# A nanobody interface with small ribosomal subunit protein uS9

The target was small ribosomal subunit protein uS9: MSEEQKLVISSARRKTARATCYIYAGKGRVFVNNVPIELIPIEMVRLKIMEPLLLAGNDIRSKIDAKIITYGGGIMGQADAARMALARALVKFTGSKELEKIYRAYDRTMLAGDPRQTESEKWMRYSARRWRQKSYR

The starting nanobody, numbered sequentially like the target, was: QVQLVESGGGMVQPGGSLRLSCAASGFNFEYAQLSWVRRAPGKGPEWVSTIISIIGYINYADSVKGRFTISRDNAKNTLYLQMNSLKPEDTALYYCAADDELREETHWGQGTQVTVSS

Structure prediction before any mutation:
């Protein structure tokens, strides 16, 4: 991945489960814990995490790659968190108000997330958009 | 207990080289976003470089591109910064920082001083 490539990082929680999504320009390759999303063996998990991609459509998906890492909680909690992280990352990456409306109409919890994701992007914005006024901790 | 310990700083003439190390413990090194940040005398913190291992991402501030190389050794839980072609404006206290987005914490080392002067 080149230094000029746009990188968006979004995270989400569902109960004790957590997920982080790293999204960048690519060719539609999406991984969850290093497993291609289509190869996730449990159908309910696979389909839940795929919802943001299916709603976004191939025109959007074919232009991005994403890696999702999940932590803690149970299997379905992790799937919920991953879904939310991916949806937030796609909206932020595309800047699409139309996609945001589609997600909110589908399931308003899809874009619910940890407000502090914005603060944790402080160092990563330099990689995508050059560093600016940062809050240091 | 999270711990970040920088080393490798010192005095060097312009054009010289130094390699900084940051030994890390007490957190998941692989998942952390690892950065070098420096603070020059009389100035605020300046981001230098970031590496995110899980996506193979590396980037640098414009002021150091082509001169500095960030790297890591997961077996030793150590982050490195190779600094070449050093300039007087690189003089600063260099900090290792680790950020785990889901923990909402940034961990900092104590810093190692780099001084570039004739």
């Amino acid at each position: 991945m080149s230094e000029e490539q746009k990188l968006v990082i979004s995270s989400a929680r569902r109960k004790t489960a957590r997920a982080t999504c790293y999204i960048y320009a690519g060719k539609g390759r999406v991984f969850v814990n290093n497993v291609p999303i289509e190869l996730i063996p449990i159908e309910m998990v696979r389909l839940k995490i795929m919802e943001p991609l299916l709603l976004a459509g191939n025109d959007i998906r074919s232009k991005i790659d994403a890696k999702i890492i999940t932590y803690g909680g149970g299997i379905m909690g992790q799937a919920d968190a991953a879904r939310m992280a991916l949806a937030r990352a796609l909206v932020k990456f595309t800047g699409s108000k139309e996609l945001e409306k589609i997600y909110r109409a589908y399931d308003r919890t899809m874009l619910a997330g940890d407000p502090r994701q914005t603060e944790s992007e402080k160092w990563m914005r330099y990689s995508a958009r050059r560093w600016r006024q940062k809050s240091y901790r | 207990q999270v711990q970040l310990v920088e080393s490798g700083g010192g005095m060097v003439q312009p054009g010289g080289s130094l390699r900084l190390s940051c030994a890390a413990s007490g957190f998941n090194f692989e998942y952390a976003q690892l950065s070098w940040v420096r603070r020059a005398p009389g100035k605020g913190p300046e981001w230098v470089s970031t590496i995110i291992s899980i996506i193979g991402y590396i980037n640098y501030a414009d002021s150091v591109k082509g001169r500095f190389t960030i790297s890591r050794d997961n077996a030793k839980n150590t982050l490195y910064l190779q600094m070449n072609s050093l300039k007087p404006e690189d003089t600063a206290l260099y900090y290792c920082a680790a950020d785990d987005e889901l923990r909402e914490e940034t961990h900092w080392g104590q810093g190692t001083q780099v001084t570039v002067s004739s």

All structures and binding outcomes described here were computed rather than measured.

## Contacts made by CDR3 and CDR2

The first step introduced p.Leu102Phe into the binder's CDR3, and predicted affinity stayed about the same. Neither design could be placed on the target with confidence, so no contacts could be assigned to the leucine or the larger aromatic ring. The starting sequence remained the template, the best design so far, on which each new replacement was made.

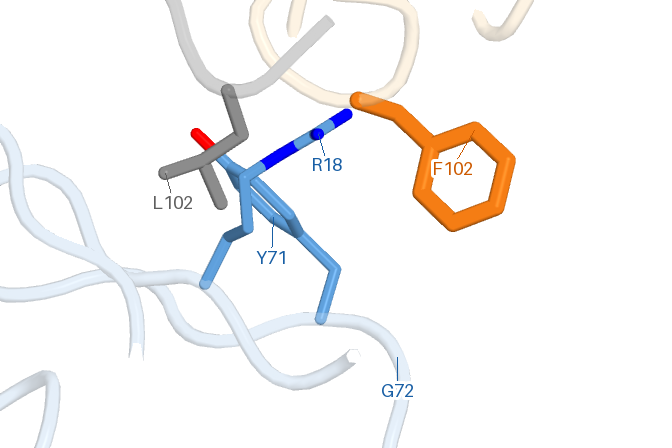
Replacement p.Leu102Phe near target Arg18 and Tyr71, with the old binder laid onto the new pose (old side chain gray, new orange, target residues blue). These views use one predicted model apiece and draw its polar contacts as dashes; the description keeps to bonds found in a majority of the models.

In CDR2, p.Asn59Arg pushed predicted binding upward. A credible pose emerged, in which the binder's Arg59 lay against target Glu4 and hydrogen-bonded to the backbone of target Gln5. The longer, positively charged side chain may have suited this acidic N-terminal stretch. The variant became the template.

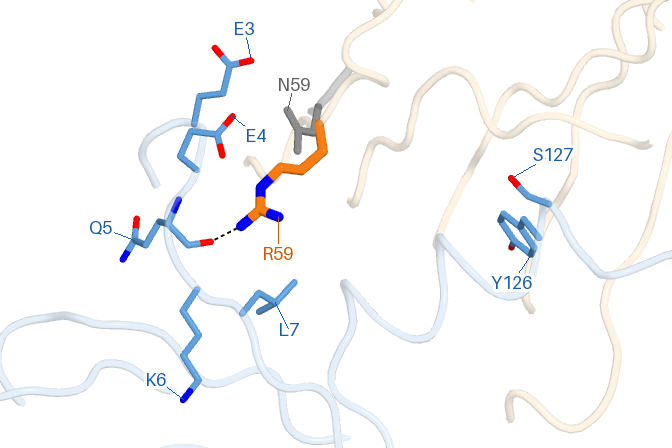
Replacement p.Asn59Arg beside target residues Glu3 to Leu7.

Compared with that template, p.Ile54Leu/p.Arg59Leu produced tighter modelled binding. The pose shifted, and binder position 59 exchanged its N-terminal contacts for packing against target Trp123, whose indole offers leucine a broad nonpolar surface. Binder Ile54 had touched target Tyr22 and Ile69, with a backbone hydrogen bond to Lys67; Leu54 rested against Tyr22 and Lys67.

Elsewhere, binder Glu30 gained a hydrogen bond to target Asn34, binder Gln33 traded its bond to target Lys122 for packing against Trp123, and binder Tyr57 left that tryptophan. Neither replacement could be credited alone, and both were carried forward.

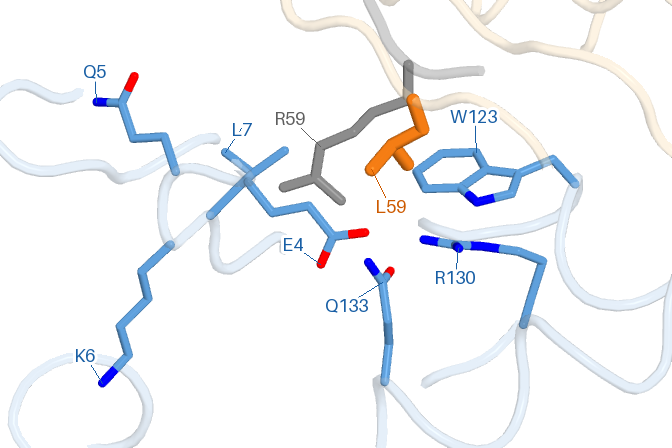
Replacement p.Arg59Leu with target Glu4, Gln5 and Trp123.

The binder bearing p.Leu102Val/p.Thr106Leu, both in CDR3, was predicted to underperform the template. Val102 preserved the leucine's backbone hydrogen bond to target Arg18 and its contact with target Tyr71. Binder Thr106 had only grazed target Tyr126, whereas Leu106 reached target Trp123. However, the pose moved: binder Gln33 lost Trp123, and the hydrogen bonds from binder Glu30 and Asp99 to target Asn34 and Tyr126, respectively, disappeared. These losses plausibly outweighed the new contact, and the pair was discarded.

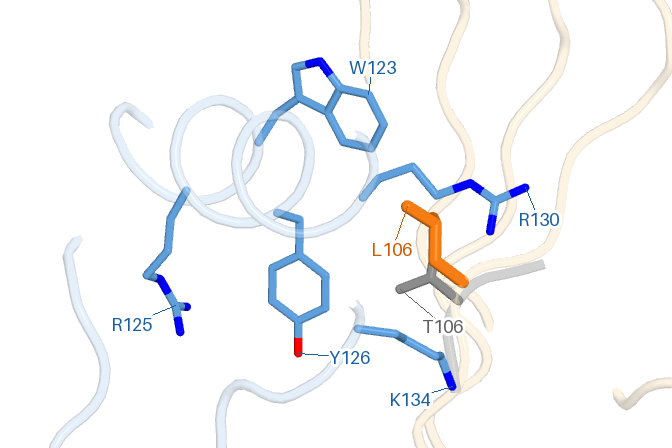
Replacement p.Thr106Leu near target Trp123, Tyr126 and Arg130.

Predicted affinity for the p.Glu101His/p.Leu102Val variant fell sharply. Both original residues had bonded through their backbones to target Arg18 and leaned on target Tyr71. His101 retained only the tyrosine contact, Val102 had no persistent partner, and binder Asp99 again lost its bond to target Tyr126. Valine had now appeared in two weaker predicted binders, although never alone. The template was unchanged.

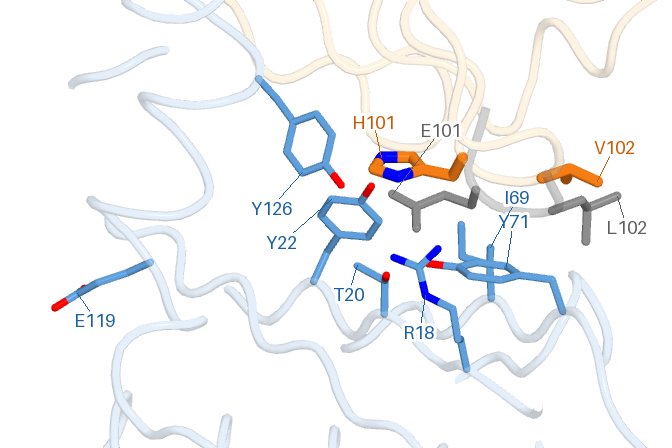
Replacements p.Glu101His/p.Leu102Val near target Arg18, Ile69 and Tyr71.

## The target's helical face, N-terminus and strands

The pair p.Ser35Leu/p.Asp100Glu moved predicted binding upward. In CDR1, Leu35 met target Tyr126 as serine had, but with more nonpolar surface to offer the ring. Neither acidic residue at binder position 100 held a steady target contact. Nearby, binder Glu101 gave up target Arg18 and Tyr71 for a salt bridge with target Lys122, while binder Leu102 and Tyr95 gained packing against target Arg18 and Trp131, respectively. Better coverage of Tyr126 or a rearranged CDR3 could each have contributed. Both replacements entered the template.

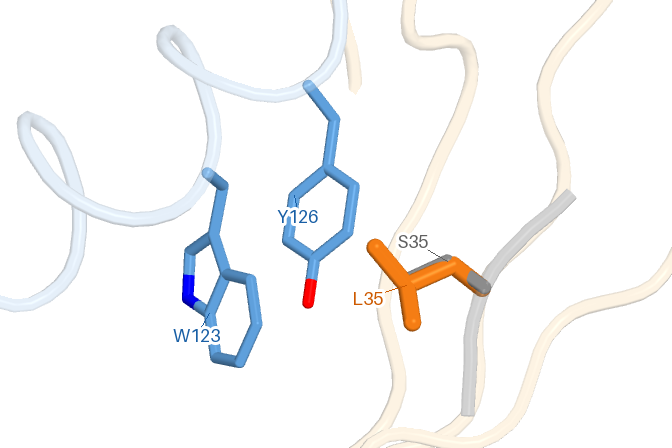
Replacement p.Ser35Leu beside target Trp123 and Tyr126.

Relative to the new template, p.Ile58Tyr in CDR2 produced far looser computed binding. Binder Ile58 had formed backbone-to-backbone hydrogen bonds with target Met1 and Glu3, whereas Tyr58 scarcely reached Glu3. Its neighbours Tyr57 and Leu59 lost a hydrogen bond and packing, respectively, with that glutamate. Binder Glu30 also released target Asn34, although binder Leu54 gained a backbone bond to target Lys67. The bulky ring probably disturbed the alignment of the chains, which suggested that a side chain can matter even where the backbone makes the contacts.

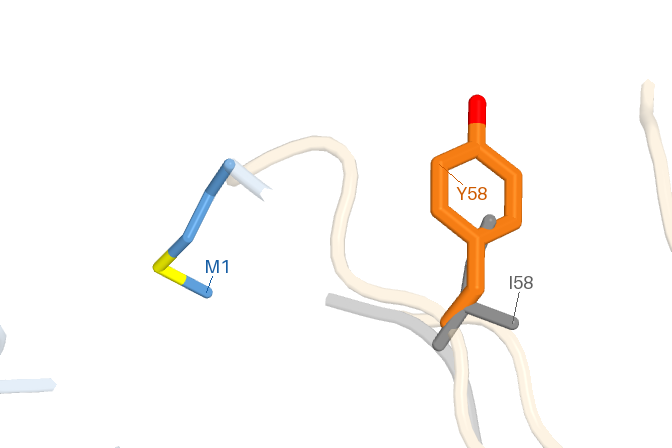
Replacement p.Ile58Tyr beside target Met1.

The binder carrying p.Leu54Ile/p.Thr106Ser underperformed the template in the prediction. Ile54 touched the same target residues as leucine, Tyr22 and Lys67, and binder position 106 stayed marginal, so local contacts did not explain the decline. Farther away, binder Thr50 lost target Trp123, binder Ile55 lost target Met1, and binder Asp99 no longer hydrogen-bonded to target Tyr126. New packing between binder Pro45 and target Arg132 apparently did not compensate, and Leu54 and Thr106 were retained.

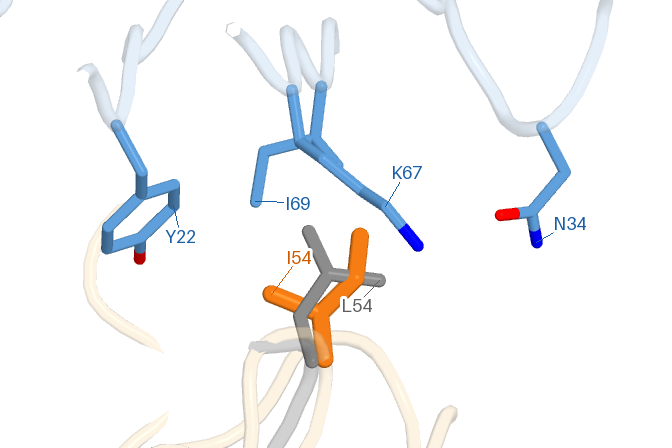
Replacement p.Leu54Ile near target Tyr22, Lys67 and Ile69.

Predicted affinity for p.Tyr57Trp/p.Leu102Ile dropped steeply, and no reliable pose remained. Binder Tyr57 had nestled among target Met1, Ser2, Glu3, Leu7 and Glu119, hydrogen-bonding to Glu119 and the Glu3 backbone. Binder Leu102 had covered target Arg18, Ala19, Ile69, Thr70 and Tyr71 on the strands. Tryptophan is larger than tyrosine and lacks its hydroxyl, while isoleucine branches closer to the backbone than leucine, so either seemingly conservative change might have spoiled a close fit.

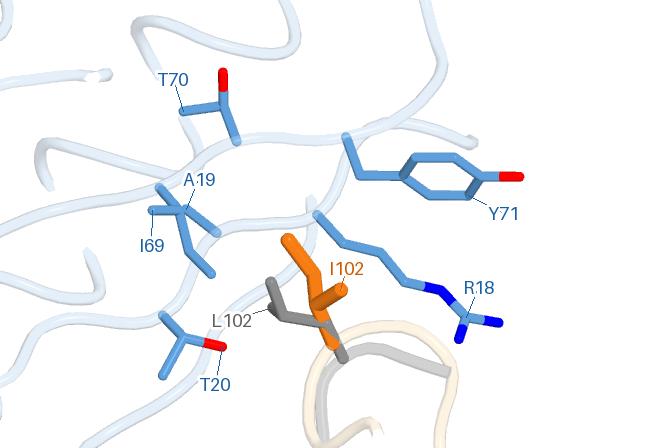
Replacement p.Leu102Ile among target Arg18, Ala19, Ile69 and Tyr71.

The next step, p.Thr50Ile/p.Leu102His, drove expected binding far downward. This variant also could not be positioned reliably. In the template, binder Thr50 in CDR2 had lain against target Trp123. Isoleucine may have crowded that contact, or the polar histidine may have suited the strand surface less well than leucine; the paired change left this unresolved.

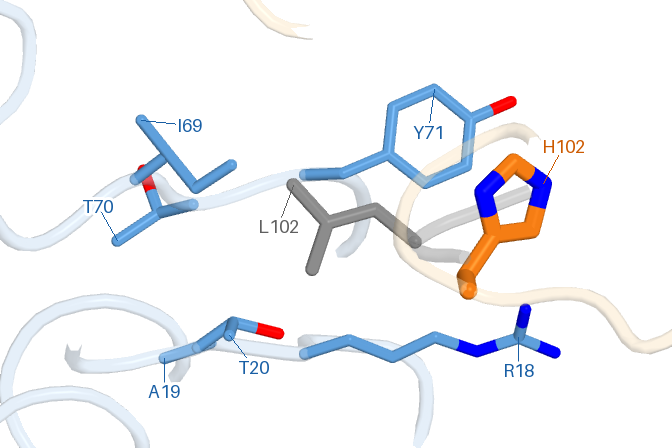
Replacement p.Leu102His near target Arg18, Ile69 and Tyr71, with the variant laid onto the earlier design's pose.

## CDR1 and its neighbouring loops

Set against the same template, p.Leu35Ser/p.Gly56Asp gave much looser predicted binding. Binder Ser35 only brushed target Trp123 and Tyr126, where leucine had packed against the tyrosine. Binder Asp56 formed a backbone hydrogen bond with target Met1, which glycine had hardly touched, but binder Ile58 lost its own bond to that methionine. Binder Glu30 lost target Asn34, while gains included a salt bridge from binder Glu104 to target Arg116. The result was consistent with a useful role for Leu35, without isolating it.

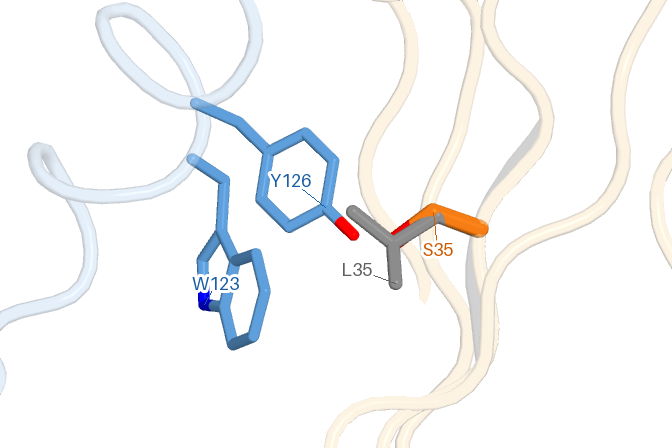
Replacement p.Leu35Ser beside target Trp123 and Tyr126.

The binder bearing p.Tyr31Thr in CDR1 was computed to fall far short of the template. Threonine still touched target Ile69, as tyrosine had, but the pose shifted. Binder Glu30 lost its hydrogen bond to target Asn34, and binder Ile55 and Tyr57 separated from target Met1. The aromatic ring therefore seemed to support the orientation on which neighbouring contacts depended.

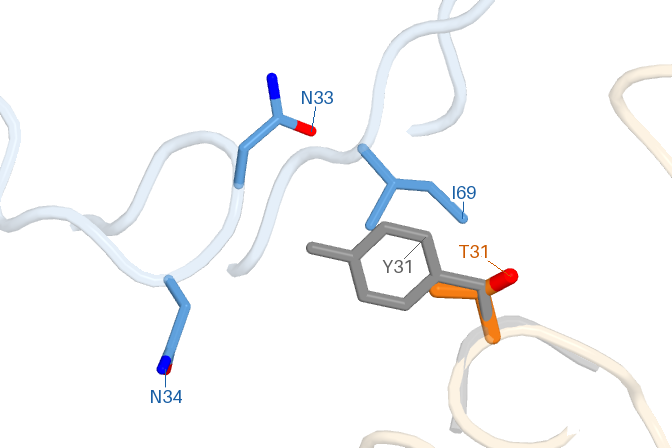
Replacement p.Tyr31Thr near target Asn33, Asn34 and Ile69.

Modelled affinity for the p.Glu101Tyr/p.Leu102Tyr variant went down markedly. Binder Tyr101 contacted target Ser11 and Arg116, hydrogen-bonding to the latter, but the glutamate's salt bridge to target Lys122 was gone. Binder Tyr102 kept the backbone bond to target Arg18, yet its packing narrowed to target Ile69 and Tyr71. Binder Leu59 also left target Trp123, while binder Pro45 met target Arg132. The added rings apparently could not make up for the lost charge pairing and leucine packing.

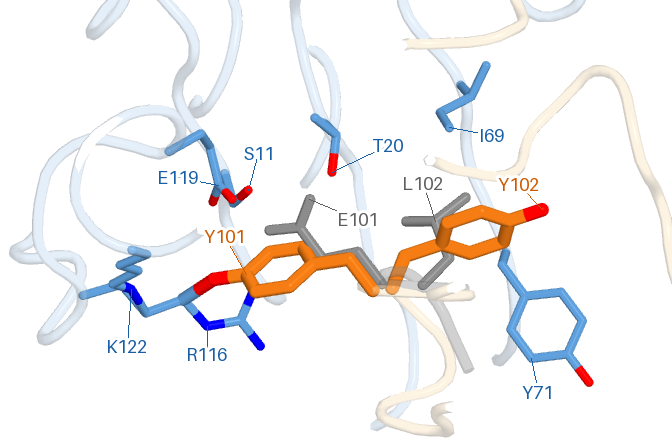
Replacements p.Glu101Tyr/p.Leu102Tyr near target Ser11, Tyr71, Arg116 and Lys122.

## The surface around target Trp123

Introducing p.Leu35Asp/p.Ile52Arg pushed predicted binding strongly downward and left no trustworthy pose. Binder Leu35 had rested against target Tyr126, and binder Ile52 against target Tyr22 and Trp123. Both replacements put a charge where a nonpolar side chain had met aromatic rings. The cost of stripping water from those charges was a plausible explanation, although their effects could not be separated.

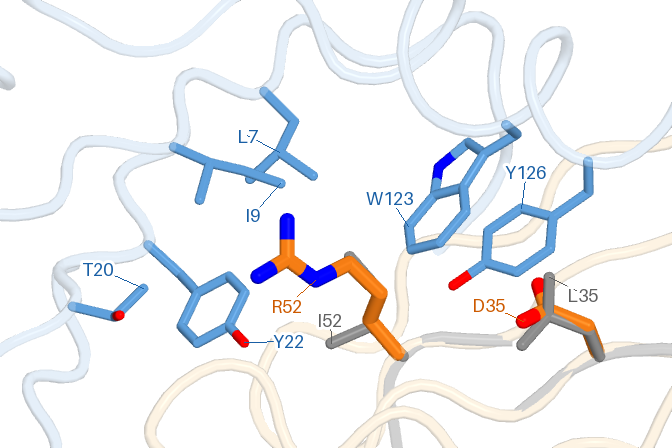
Replacements p.Leu35Asp/p.Ile52Arg near target Tyr22, Trp123 and Tyr126, with the variant laid onto the earlier design's pose.

On its own, p.Leu59Gly produced far weaker computed binding than the template. Binder Leu59 had contacted target Glu3, Glu119 and Trp123, whereas the glycine variant had no dependable placement. Removing the side chain presumably sacrificed this packing and loosened the backbone. Together with the earlier predicted advantage of arginine over asparagine, this suggested that position 59 needed substantial aliphatic surface.

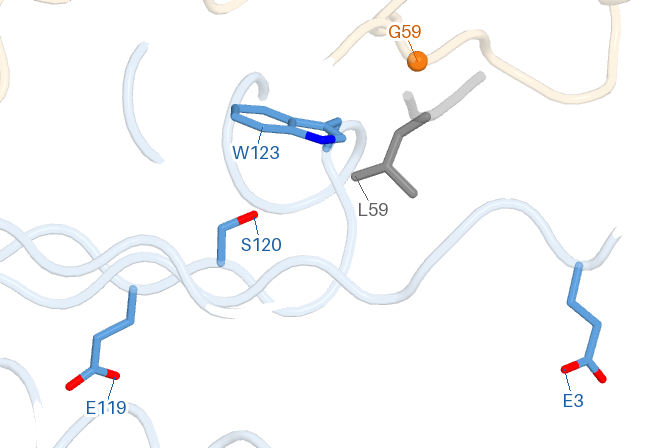
Replacement p.Leu59Gly near target Glu3, Glu119 and Trp123.

The binder with p.Ile52Val/p.Thr106Asn was predicted to underperform the template by a wide margin. The shorter Val52 kept target Tyr22 but no longer reached target Trp123, while Asn106, like threonine, made only glancing contact. Binder Glu30, Ile55 and Tyr57 lost target Asn34, Lys67 and Ser2, respectively. A failure to span the aromatic residues was a reasonable explanation, but a contribution from Asn106 could not be excluded.

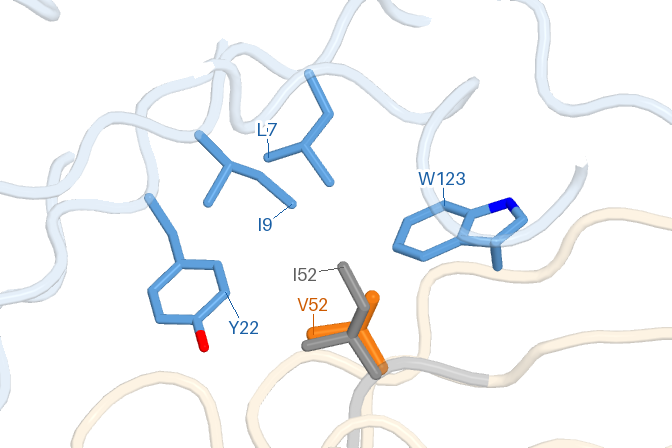
Replacement p.Ile52Val with target Leu7, Ile9, Tyr22 and Trp123.

## The interface as a whole

The best design carried p.Ser35Leu/p.Ile54Leu/p.Asn59Leu/p.Asp100Glu. It was predicted to bind far better than the starting nanobody, although its interface was modelled with only moderate confidence.

Its sequence was: QVQLVESGGGMVQPGGSLRLSCAASGFNFEYAQLLWVRRAPGKGPEWVSTIISLIGYILYADSVKGRFTISRDNAKNTLYLQMNSLKPEDTALYYCAADEELREETHWGQGTQVTVSS

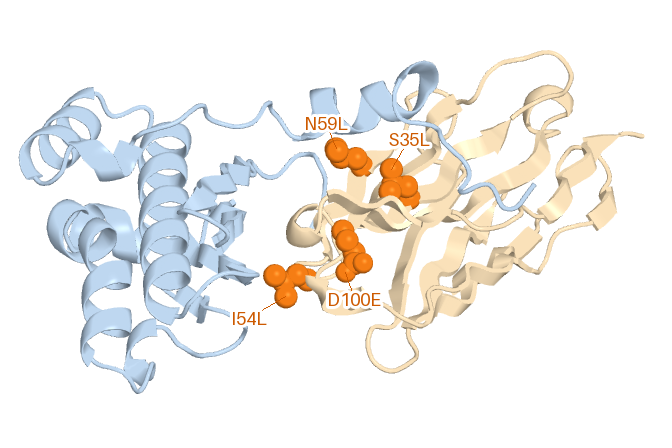
The whole final complex, with the target pale blue, the binder pale orange and side chains that differ from the start as orange spheres.

The predictions favored nonpolar side chains against the target's aromatic residues: binder Leu35 on target Tyr126, Ile52 across Tyr22 and Trp123, Leu54 beside Tyr22, and Leu59 on Trp123. They also favored keeping binder Tyr31 and Leu102 on the target's strands, and binder Tyr57 and Ile58 along its N-terminus. Single replacements supported the preferences at positions 31, 58 and 59; the others rested on paired changes.

In the final model, binder framework residues Val37, Arg39, Pro45, Tyr95 and Trp108 gathered around target Trp131, a site that no step probed. Binder Lys65, Asp99, Glu101 and Glu104 supplied complementary charges to target Glu3, Arg130, Lys122 and Arg18, respectively.

The predictions disfavored designs that shortened binder positions 31, 35, 52 or 59, placed charges at 35 and 52, put tyrosine at 58, or replaced Leu102 once it was seated. New contacts were generally not worth the loss of packing around target Trp123 and Tyr126 or of backbone pairing with the target's N-terminus.